# Mutating a minibinder against an Enterococcus ABC transporter protein

A tryptophan near the end of the target chain offers a broad aromatic ring for a binder to pack against. The target is an ABC transporter ATP-binding protein from Enterococcus, possibly a single domain of it, and the binder has 90 residues. All structures and outcomes here are computed, so they are informed estimates rather than measurements.

Target sequence: MERNQVVSILKNNGYLEIDNQAKTVKITQKYKEAVYEKLDSNHVAIFTENSVSIIPKDPLRAFSGVNKVVYTWKGYDLYLNSTNANKAAAGIGIAGVLAAFIPDPIVSKALAAALGIASGLIAYNNAAGRGVIIAYIGLPTSSSLPHWITSQ

Starting binder: SEKEKMKEIAQELKDKFIEKLKEGDEEGAEEVVEKMIELLKSKDGREAMKEAHEEIIDYVFENFDEEENEEQVEIFRSFSLRLFKKQGLQ

In silico complex, binder last:
Amino acid sequence: MERNQVVSILKNNGYLEIDNQAKTVKITQKYKEAVYEKLDSNHVAIFTENSVSIIPKDPLRAFSGVNKVVYTWKGYDLYLNSTNANKAAAGIGIAGVLAAFIPDPIVSKALAAALGIASGLIAYNNAAGRGVIIAYIGLPTSSSLPHWITSQ
Amino acid sequence: SEKEKMKEIAQELKDKFIEKLKEGDEEGAEEVVEKMIELLKSKDGREAMKEAHEEIIDYVFENFDEEENEEQVEIFRSFSLRLFKKQGLQ
């Protein structure tokens, strides 16, 4: 059984494939197509088996850190670059940013809302301006549980 | 070294927390978590506690079932969230 509600929603909507015996998570072609459909001409999407990053084509327009999500059988790690971490810490909604690499709008909006309640933790961990990583785990009957935050 | 000392302390706290969790001893687990929070006050302690906390998570995911071990899972969830909330205010 996958142990994270967000990961389960994405699986049920065809965006993730989960092998509970091997404890692996794979991003599907449907996920990739949804990301490419929204991708603007100034960015590239980089996929691994279980992660996606959105990176500007022009390195002079890059901010410190990356915007990325890594899915695991236990949950997920959310990377916010320095600019998006600052927005989240200030209570500025970033659901649109998350929607660029998380294709389910219910999931992306819920994650953006949850980040607002952690604004002090995000501000603290982004003090050097390198972005943050928020690690989430979850149990099948509950929302994702953040368990660690650090600088990128 | 201070770094090795903090790693040893964090590993001992991890072992104690797991013992209290297996026993369903919420008060004992709380006492261990308060000591873990003290380690978050330094860079070396925070790094050591990150590793130890990830090992606790691995233990919980490998050994507890939410339906059969509801009490242990709720103790873990409560204290993991409390430890998380202390990572920005130290």

The tryptophan is target W148, on a strand. In the starting model, the binder's third and fourth helices meet this strand and reach across to target I137 and K74. Every mutation below is in the binder.

## R77Y + L81Y + L83M

If R77Y + L81Y + L83M goes ahead, the starting design is predicted to be outperformed as a binder. All three sit in helix 4. R77 packs on target L139 and L145 and hydrogen-bonds to S142; the tyrosine instead lies against target M1, R3, I137 and L145. Y81 keeps the leucine's contact with target L145 and adds M1 and P146, while M83 stays on target W148.

Binder E74 gains a salt bridge to target R3, although binder F61 and F64 let go of that arginine and binder E62 loses target K23. The rings plausibly cover more nonpolar surface, but no single mutation can be credited. All three are carried forward.

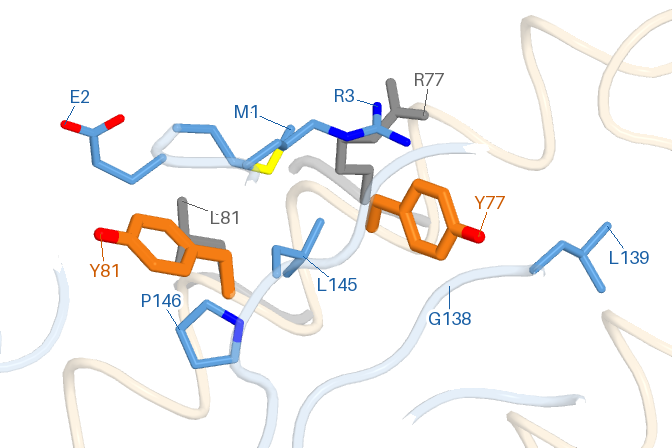
R77Y and L81Y near target M1, R3, L145 and P146, with old side chains gray, new ones orange and target residues blue. These views use one predicted model apiece and draw its polar contacts as dashes; a bond that most other predictions lack is treated as absent in the text.

## I57Y + F61M + Q87F

When you put I57Y + F61M + Q87F into the binder, predicted affinity falls sharply. In helix 3, I57 normally rests on target I137 and H147, and F61 on W73, K74 and I137 through L139. Q87, in helix 4, hydrogen-bonds to target N125, W148 and I149, using an amide that phenylalanine lacks. The variant has no reliable placement, so its new contacts are unknown.

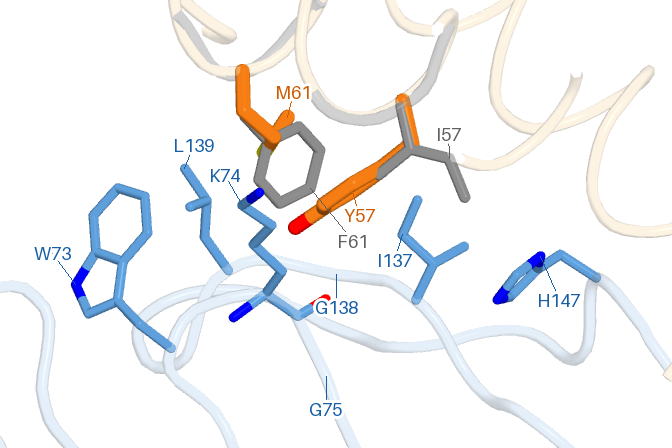
F61M and I57Y laid onto the earlier pose, near target W73, K74, I137 and H147.

## D58R + Y81D + G88E

Should the binder carry D58R + Y81D + G88E, its predicted affinity drops steeply, and no dependable complex emerges. D58R puts a positive charge where helix 3 had a salt bridge to target K74. Y81D swaps a ring on target L145 and P146 for a charge, and G88E enlarges a loop residue grazing target L121 and Y124. Any of these could be responsible.

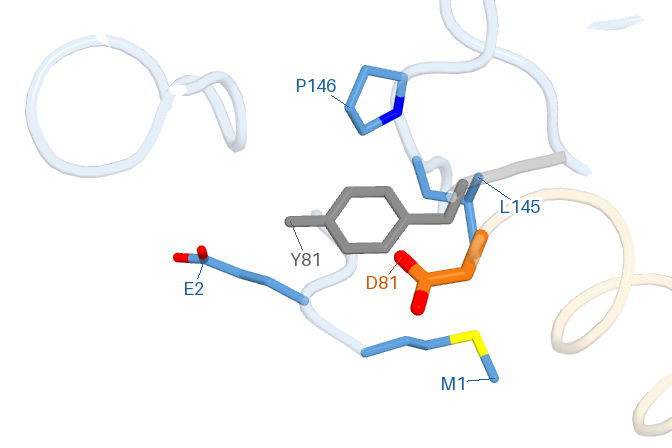
Y81D beside target M1, L145 and P146.

## L40V + M49L

If L40V + M49L goes ahead, the best design so far is expected to be roughly matched. Valine in helix 2 packs on target W148 as leucine did, and L49 in helix 3 meets the ring that methionine only brushed. Binder H53 loses target H147. These modest hydrophobic swaps appear tolerated, but are not kept.

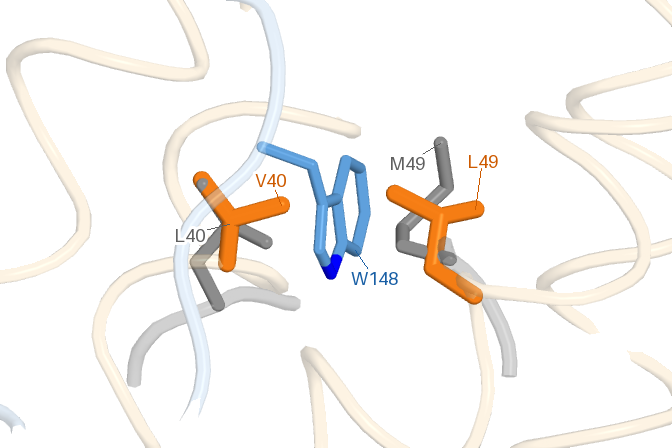
L40V and M49L around target W148.

## K16E + E66Q

When you put K16E + E66Q into the binder, predicted affinity rises. Position 16, in helix 1, has no lasting target contact either way. Loop residue 66 loses its charge and its hydrogen bond to target S142, while still packing on L139. The contacts do not explain the gain. Both mutations are carried forward.

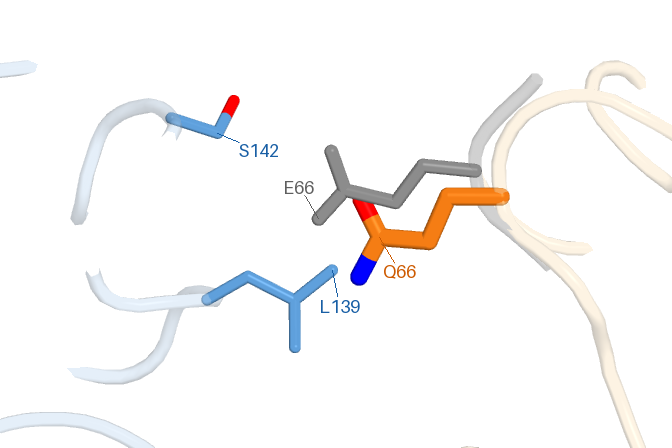
E66Q next to target L139 and S142.

## I57K + S80I + Q87R

Should the binder carry I57K + S80I + Q87R, its computed affinity is far lower, with no trustworthy pose. Lysine brings charge to the isoleucine's place on target I137 and H147. S80I adds bulk where helix 4 skims target P146 and H147, and arginine replaces the shorter glutamine against target W148 and I149. Both charge and crowding may contribute.

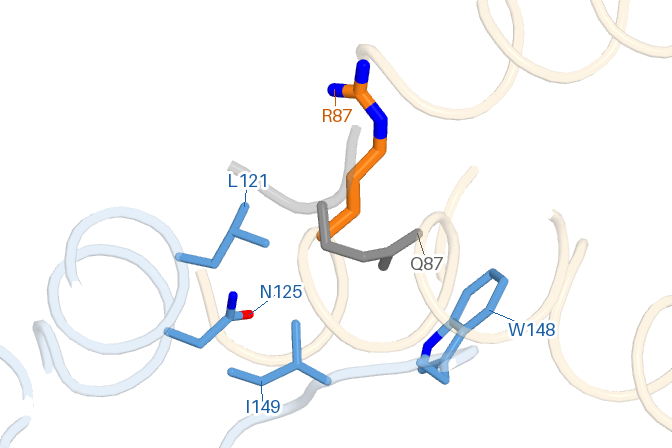
Q87R laid onto the earlier pose, near target N125, W148 and I149.

## F61D + F76L + G88D

If F61D + F76L + G88D goes ahead, the best design so far is predicted to remain much the better binder. The variant cannot be placed with confidence. It removes the F61 ring from the target surface between W73 and L139, and the F76 ring of helix 4 from target I137, while adding charge near target L121. Aspartate is probably a poor substitute for such broad packing.

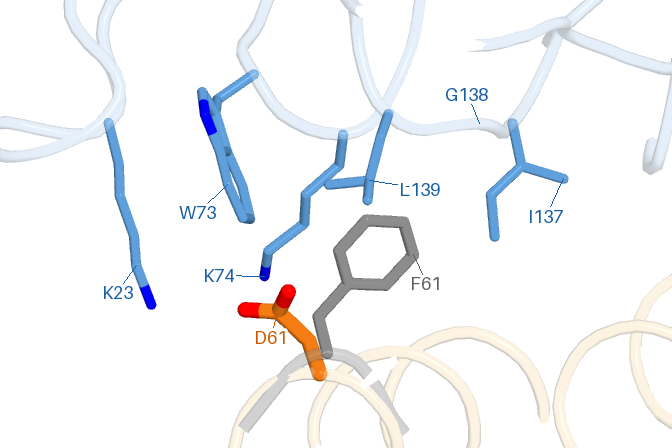
F61D laid onto the earlier pose, among target W73, K74, I137 and L139.

## L40F + Y77F + Q87H

When you put L40F + Y77F + Q87H into the binder, predicted affinity falls a long way. F40 still meets target W148, but binder M83 no longer does. F77 retains target R3 and L145 and adds I137 and G138. H87 packs on target W148 and I149, but the backbone hydrogen bond to N125 disappears. Crowding around the tryptophan is possible, though the contacts hardly explain so large a loss.

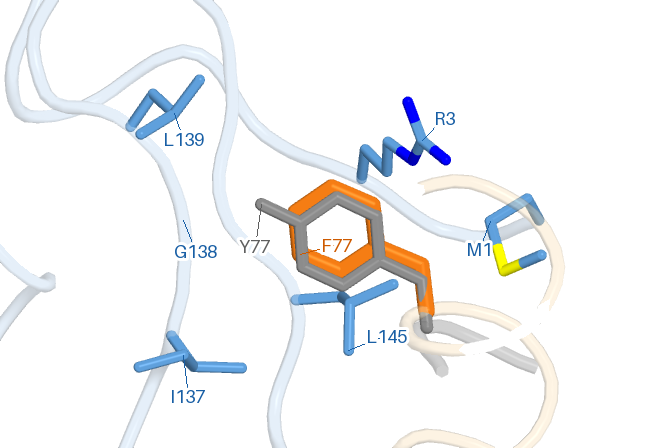
Y77F near target R3, I137, G138 and L145.

## R46Q + G88I

Should the binder carry R46Q + G88I, its expected affinity declines greatly, and its position becomes uncertain. R46, in helix 3, hydrogen-bonds to target N125 and the I149 backbone, which the shorter glutamine may not reach. Isoleucine also restricts a flexible glycine position near target L121 and Y124.

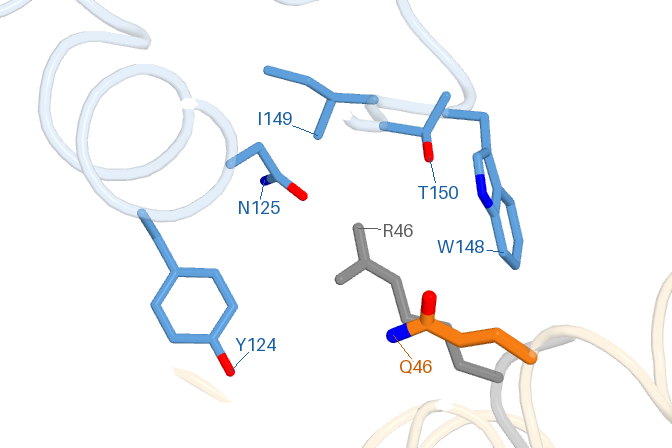
R46Q laid onto the earlier pose, near target N125 and I149.

## K50F + D58S

If K50F + D58S goes ahead, the best design so far is predicted to stay well ahead. Phenylalanine in helix 3 packs on target W148, just as lysine did. Serine reduces the salt bridge with target K74 to a hydrogen bond. Losing that charge pair is a plausible cost, consistent with the earlier D58R variant.

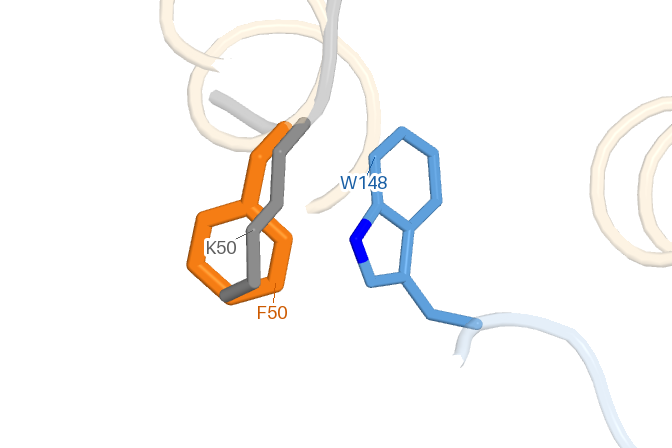
K50F against target W148.

## F61M + Y77I

When you put F61M + Y77I into the binder, modelled affinity drops heavily. Methionine retains target W73, K74 and I137 but misses G138 and L139. Isoleucine keeps target L145 but loses R3, and binder Y81 leaves target M1. The nonpolar replacements seem unable to cover as much surface as the rings.

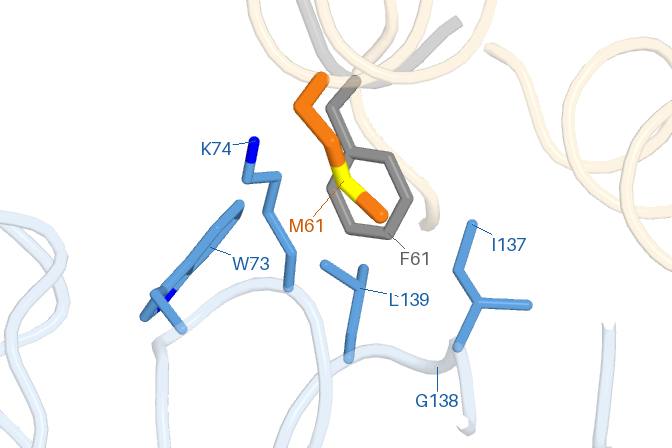
F61M beside target W73, K74, I137, G138 and L139.

## E74Q + Q87Y

Should the binder carry E74Q + Q87Y, its predicted affinity is much reduced, and no convincing pose is found. E74Q removes the charge in helix 4 that pairs with target R3. Q87Y puts a bulky ring where glutamine fits against target W148 and I149. The two effects cannot be separated.

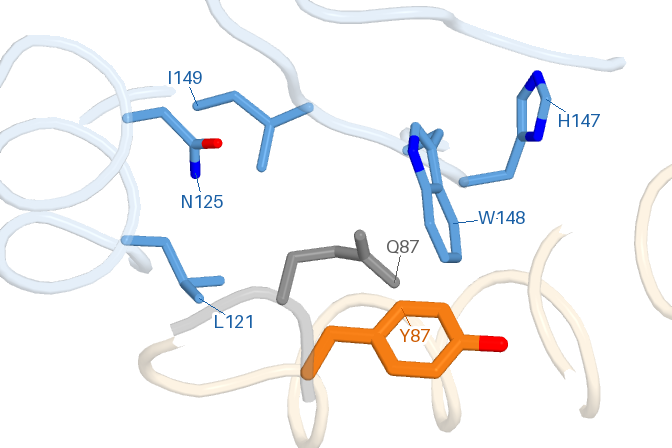
Q87Y near target N125, W148 and I149.

## I57Q + F84Q

If I57Q + F84Q goes ahead, the best design so far is expected to bind far better than the variant, which has no reliable pose. F84, in helix 4, nestles among target A118, L121 and P146 through I149. Polar amides here and on target I137 probably sacrifice hydrophobic packing.

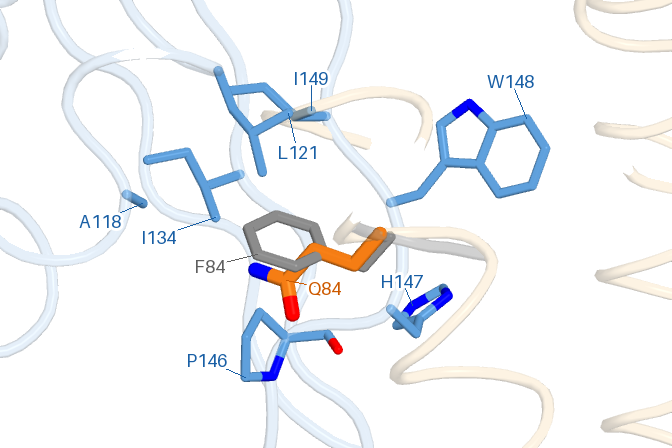
F84Q laid onto the earlier pose, among target L121, P146, W148 and I149.

## R46P + I57M + Q87L

When you put R46P + I57M + Q87L into the binder, predicted affinity plunges and the placement is unresolved. Proline cannot supply the arginine's hydrogen bonds to target N125 and I149, and may distort helix 3. Methionine changes the shape presented to target I137, and leucine removes the amide beside target W148.

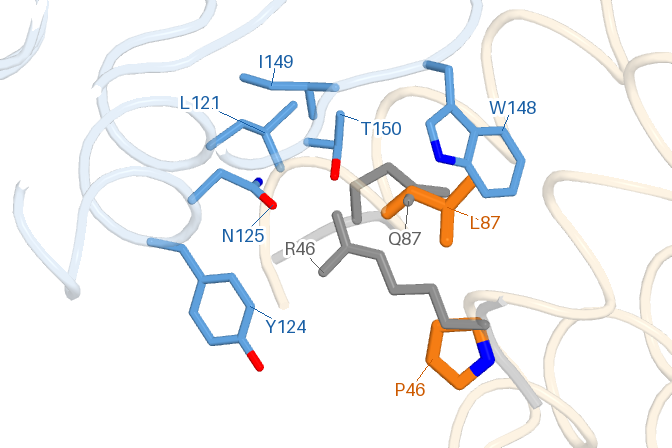
Q87L and R46P laid onto the earlier pose, near target N125, W148 and I149.

## G24A + N69D

Should the binder carry G24A + N69D, its predicted affinity rises. Both positions lie in loops, with no steady target contact before or after. Elsewhere, binder Y77 gains packing on target I137, and binder Q87 loses its backbone hydrogen bond to target N125. An indirect effect on the binder's shape is conceivable, but unproven. Both mutations are carried forward.

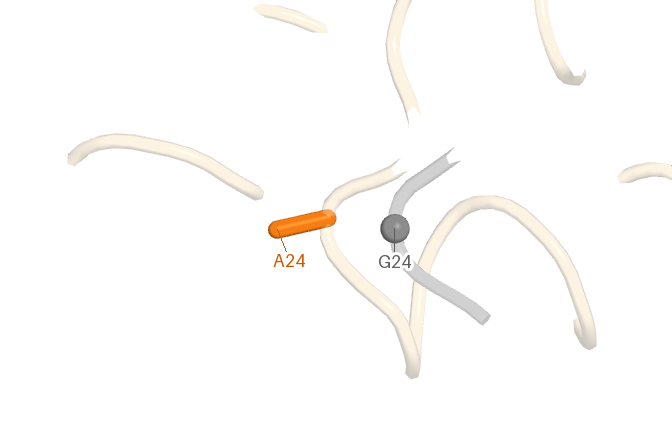
G24A, with no target residue close enough to be drawn.

## Q66D + Y77A

If Q66D + Y77A goes ahead, the best design so far is predicted to remain the stronger binder by a wide margin. Aspartate preserves the hydrogen bonds that Q66 now makes to target T141 and S142, and adds packing on P140. Alanine gives up the tyrosine's packing on target R3, I137, L139 and L145, and its hydrogen bond to the L139 backbone. Binder F76 picks up target L139, but the missing ring remains the likelier cause.

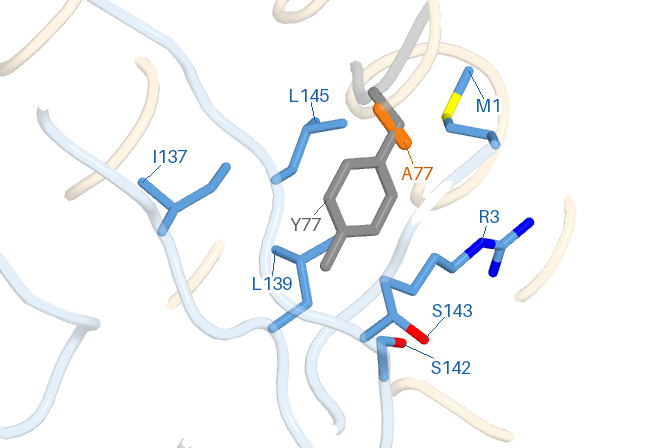
Y77A near target R3, I137, L139 and L145.

## L40Y + K85Q

When you put L40Y + K85Q into the binder, predicted affinity falls substantially. Tyrosine packs on target W148, which L40 now only grazes, while binder H53 loses that contact. Position 85, in helix 4, skims target L121 either way. As with L40F, a larger ring may displace a neighbor from the tryptophan.

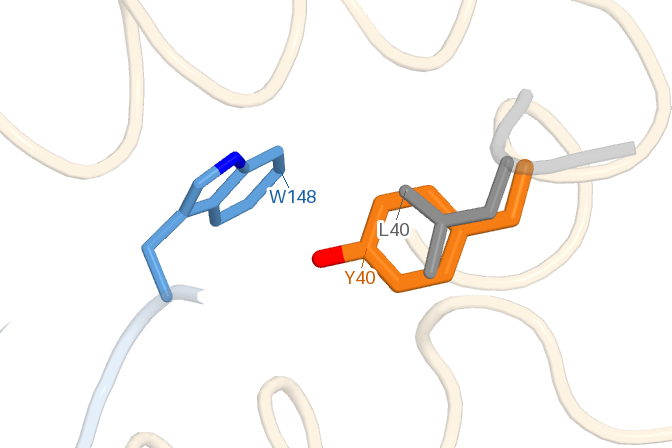
L40Y beside target W148.

## The resulting design

The best design overall combines R77Y + L81Y + L83M, K16E + E66Q and G24A + N69D. It is predicted to bind far better than the start, with a confidently modelled interface.

Final binder: SEKEKMKEIAQELKDEFIEKLKEADEEGAEEVVEKMIELLKSKDGREAMKEAHEEIIDYVFENFDQEEDEEQVEIFYSFSYRMFKKQGLQ

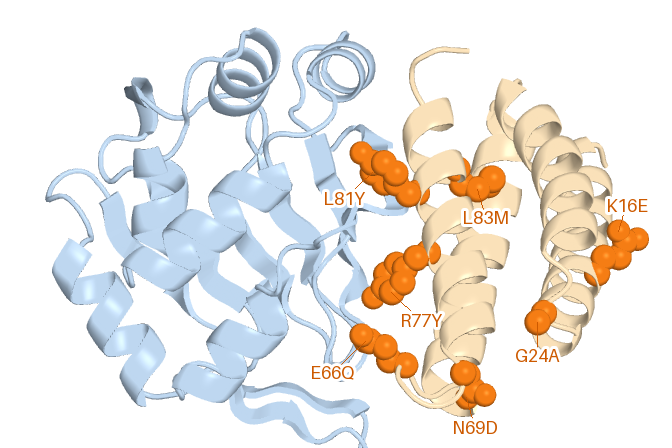
The final complex, with the target pale blue, the binder pale orange and side chains that differ from the start as orange spheres.

## What the target wants

Because mutations come in groups, preferences at single positions are inferences. The predictions favor broad aromatic packing: binder F84 against target L121 and P146 through I149, F61 against target W73 and the G138 to P140 stretch, and Y77 and Y81 around target L145. Binder I57 and F76 add hydrophobic cover on target I137, while K50 and H53 pack on target W148.

Around this packing, the predictions favor acidic residues at binder 58, 62 and 74, facing target K74, K23 and R3. Glutamine suits binder 66, beside target T141 and S142, and binder 87, where it hydrogen-bonds to target W148 and I149.

They disfavor variants that shrink the aromatic residues, make the hydrophobic positions polar, remove the charge at binder 58 or 74, or replace binder R46, I57, Q87 or G88. They also disfavor variants that add rings at binder 40 or 50, even though those rings reach target W148.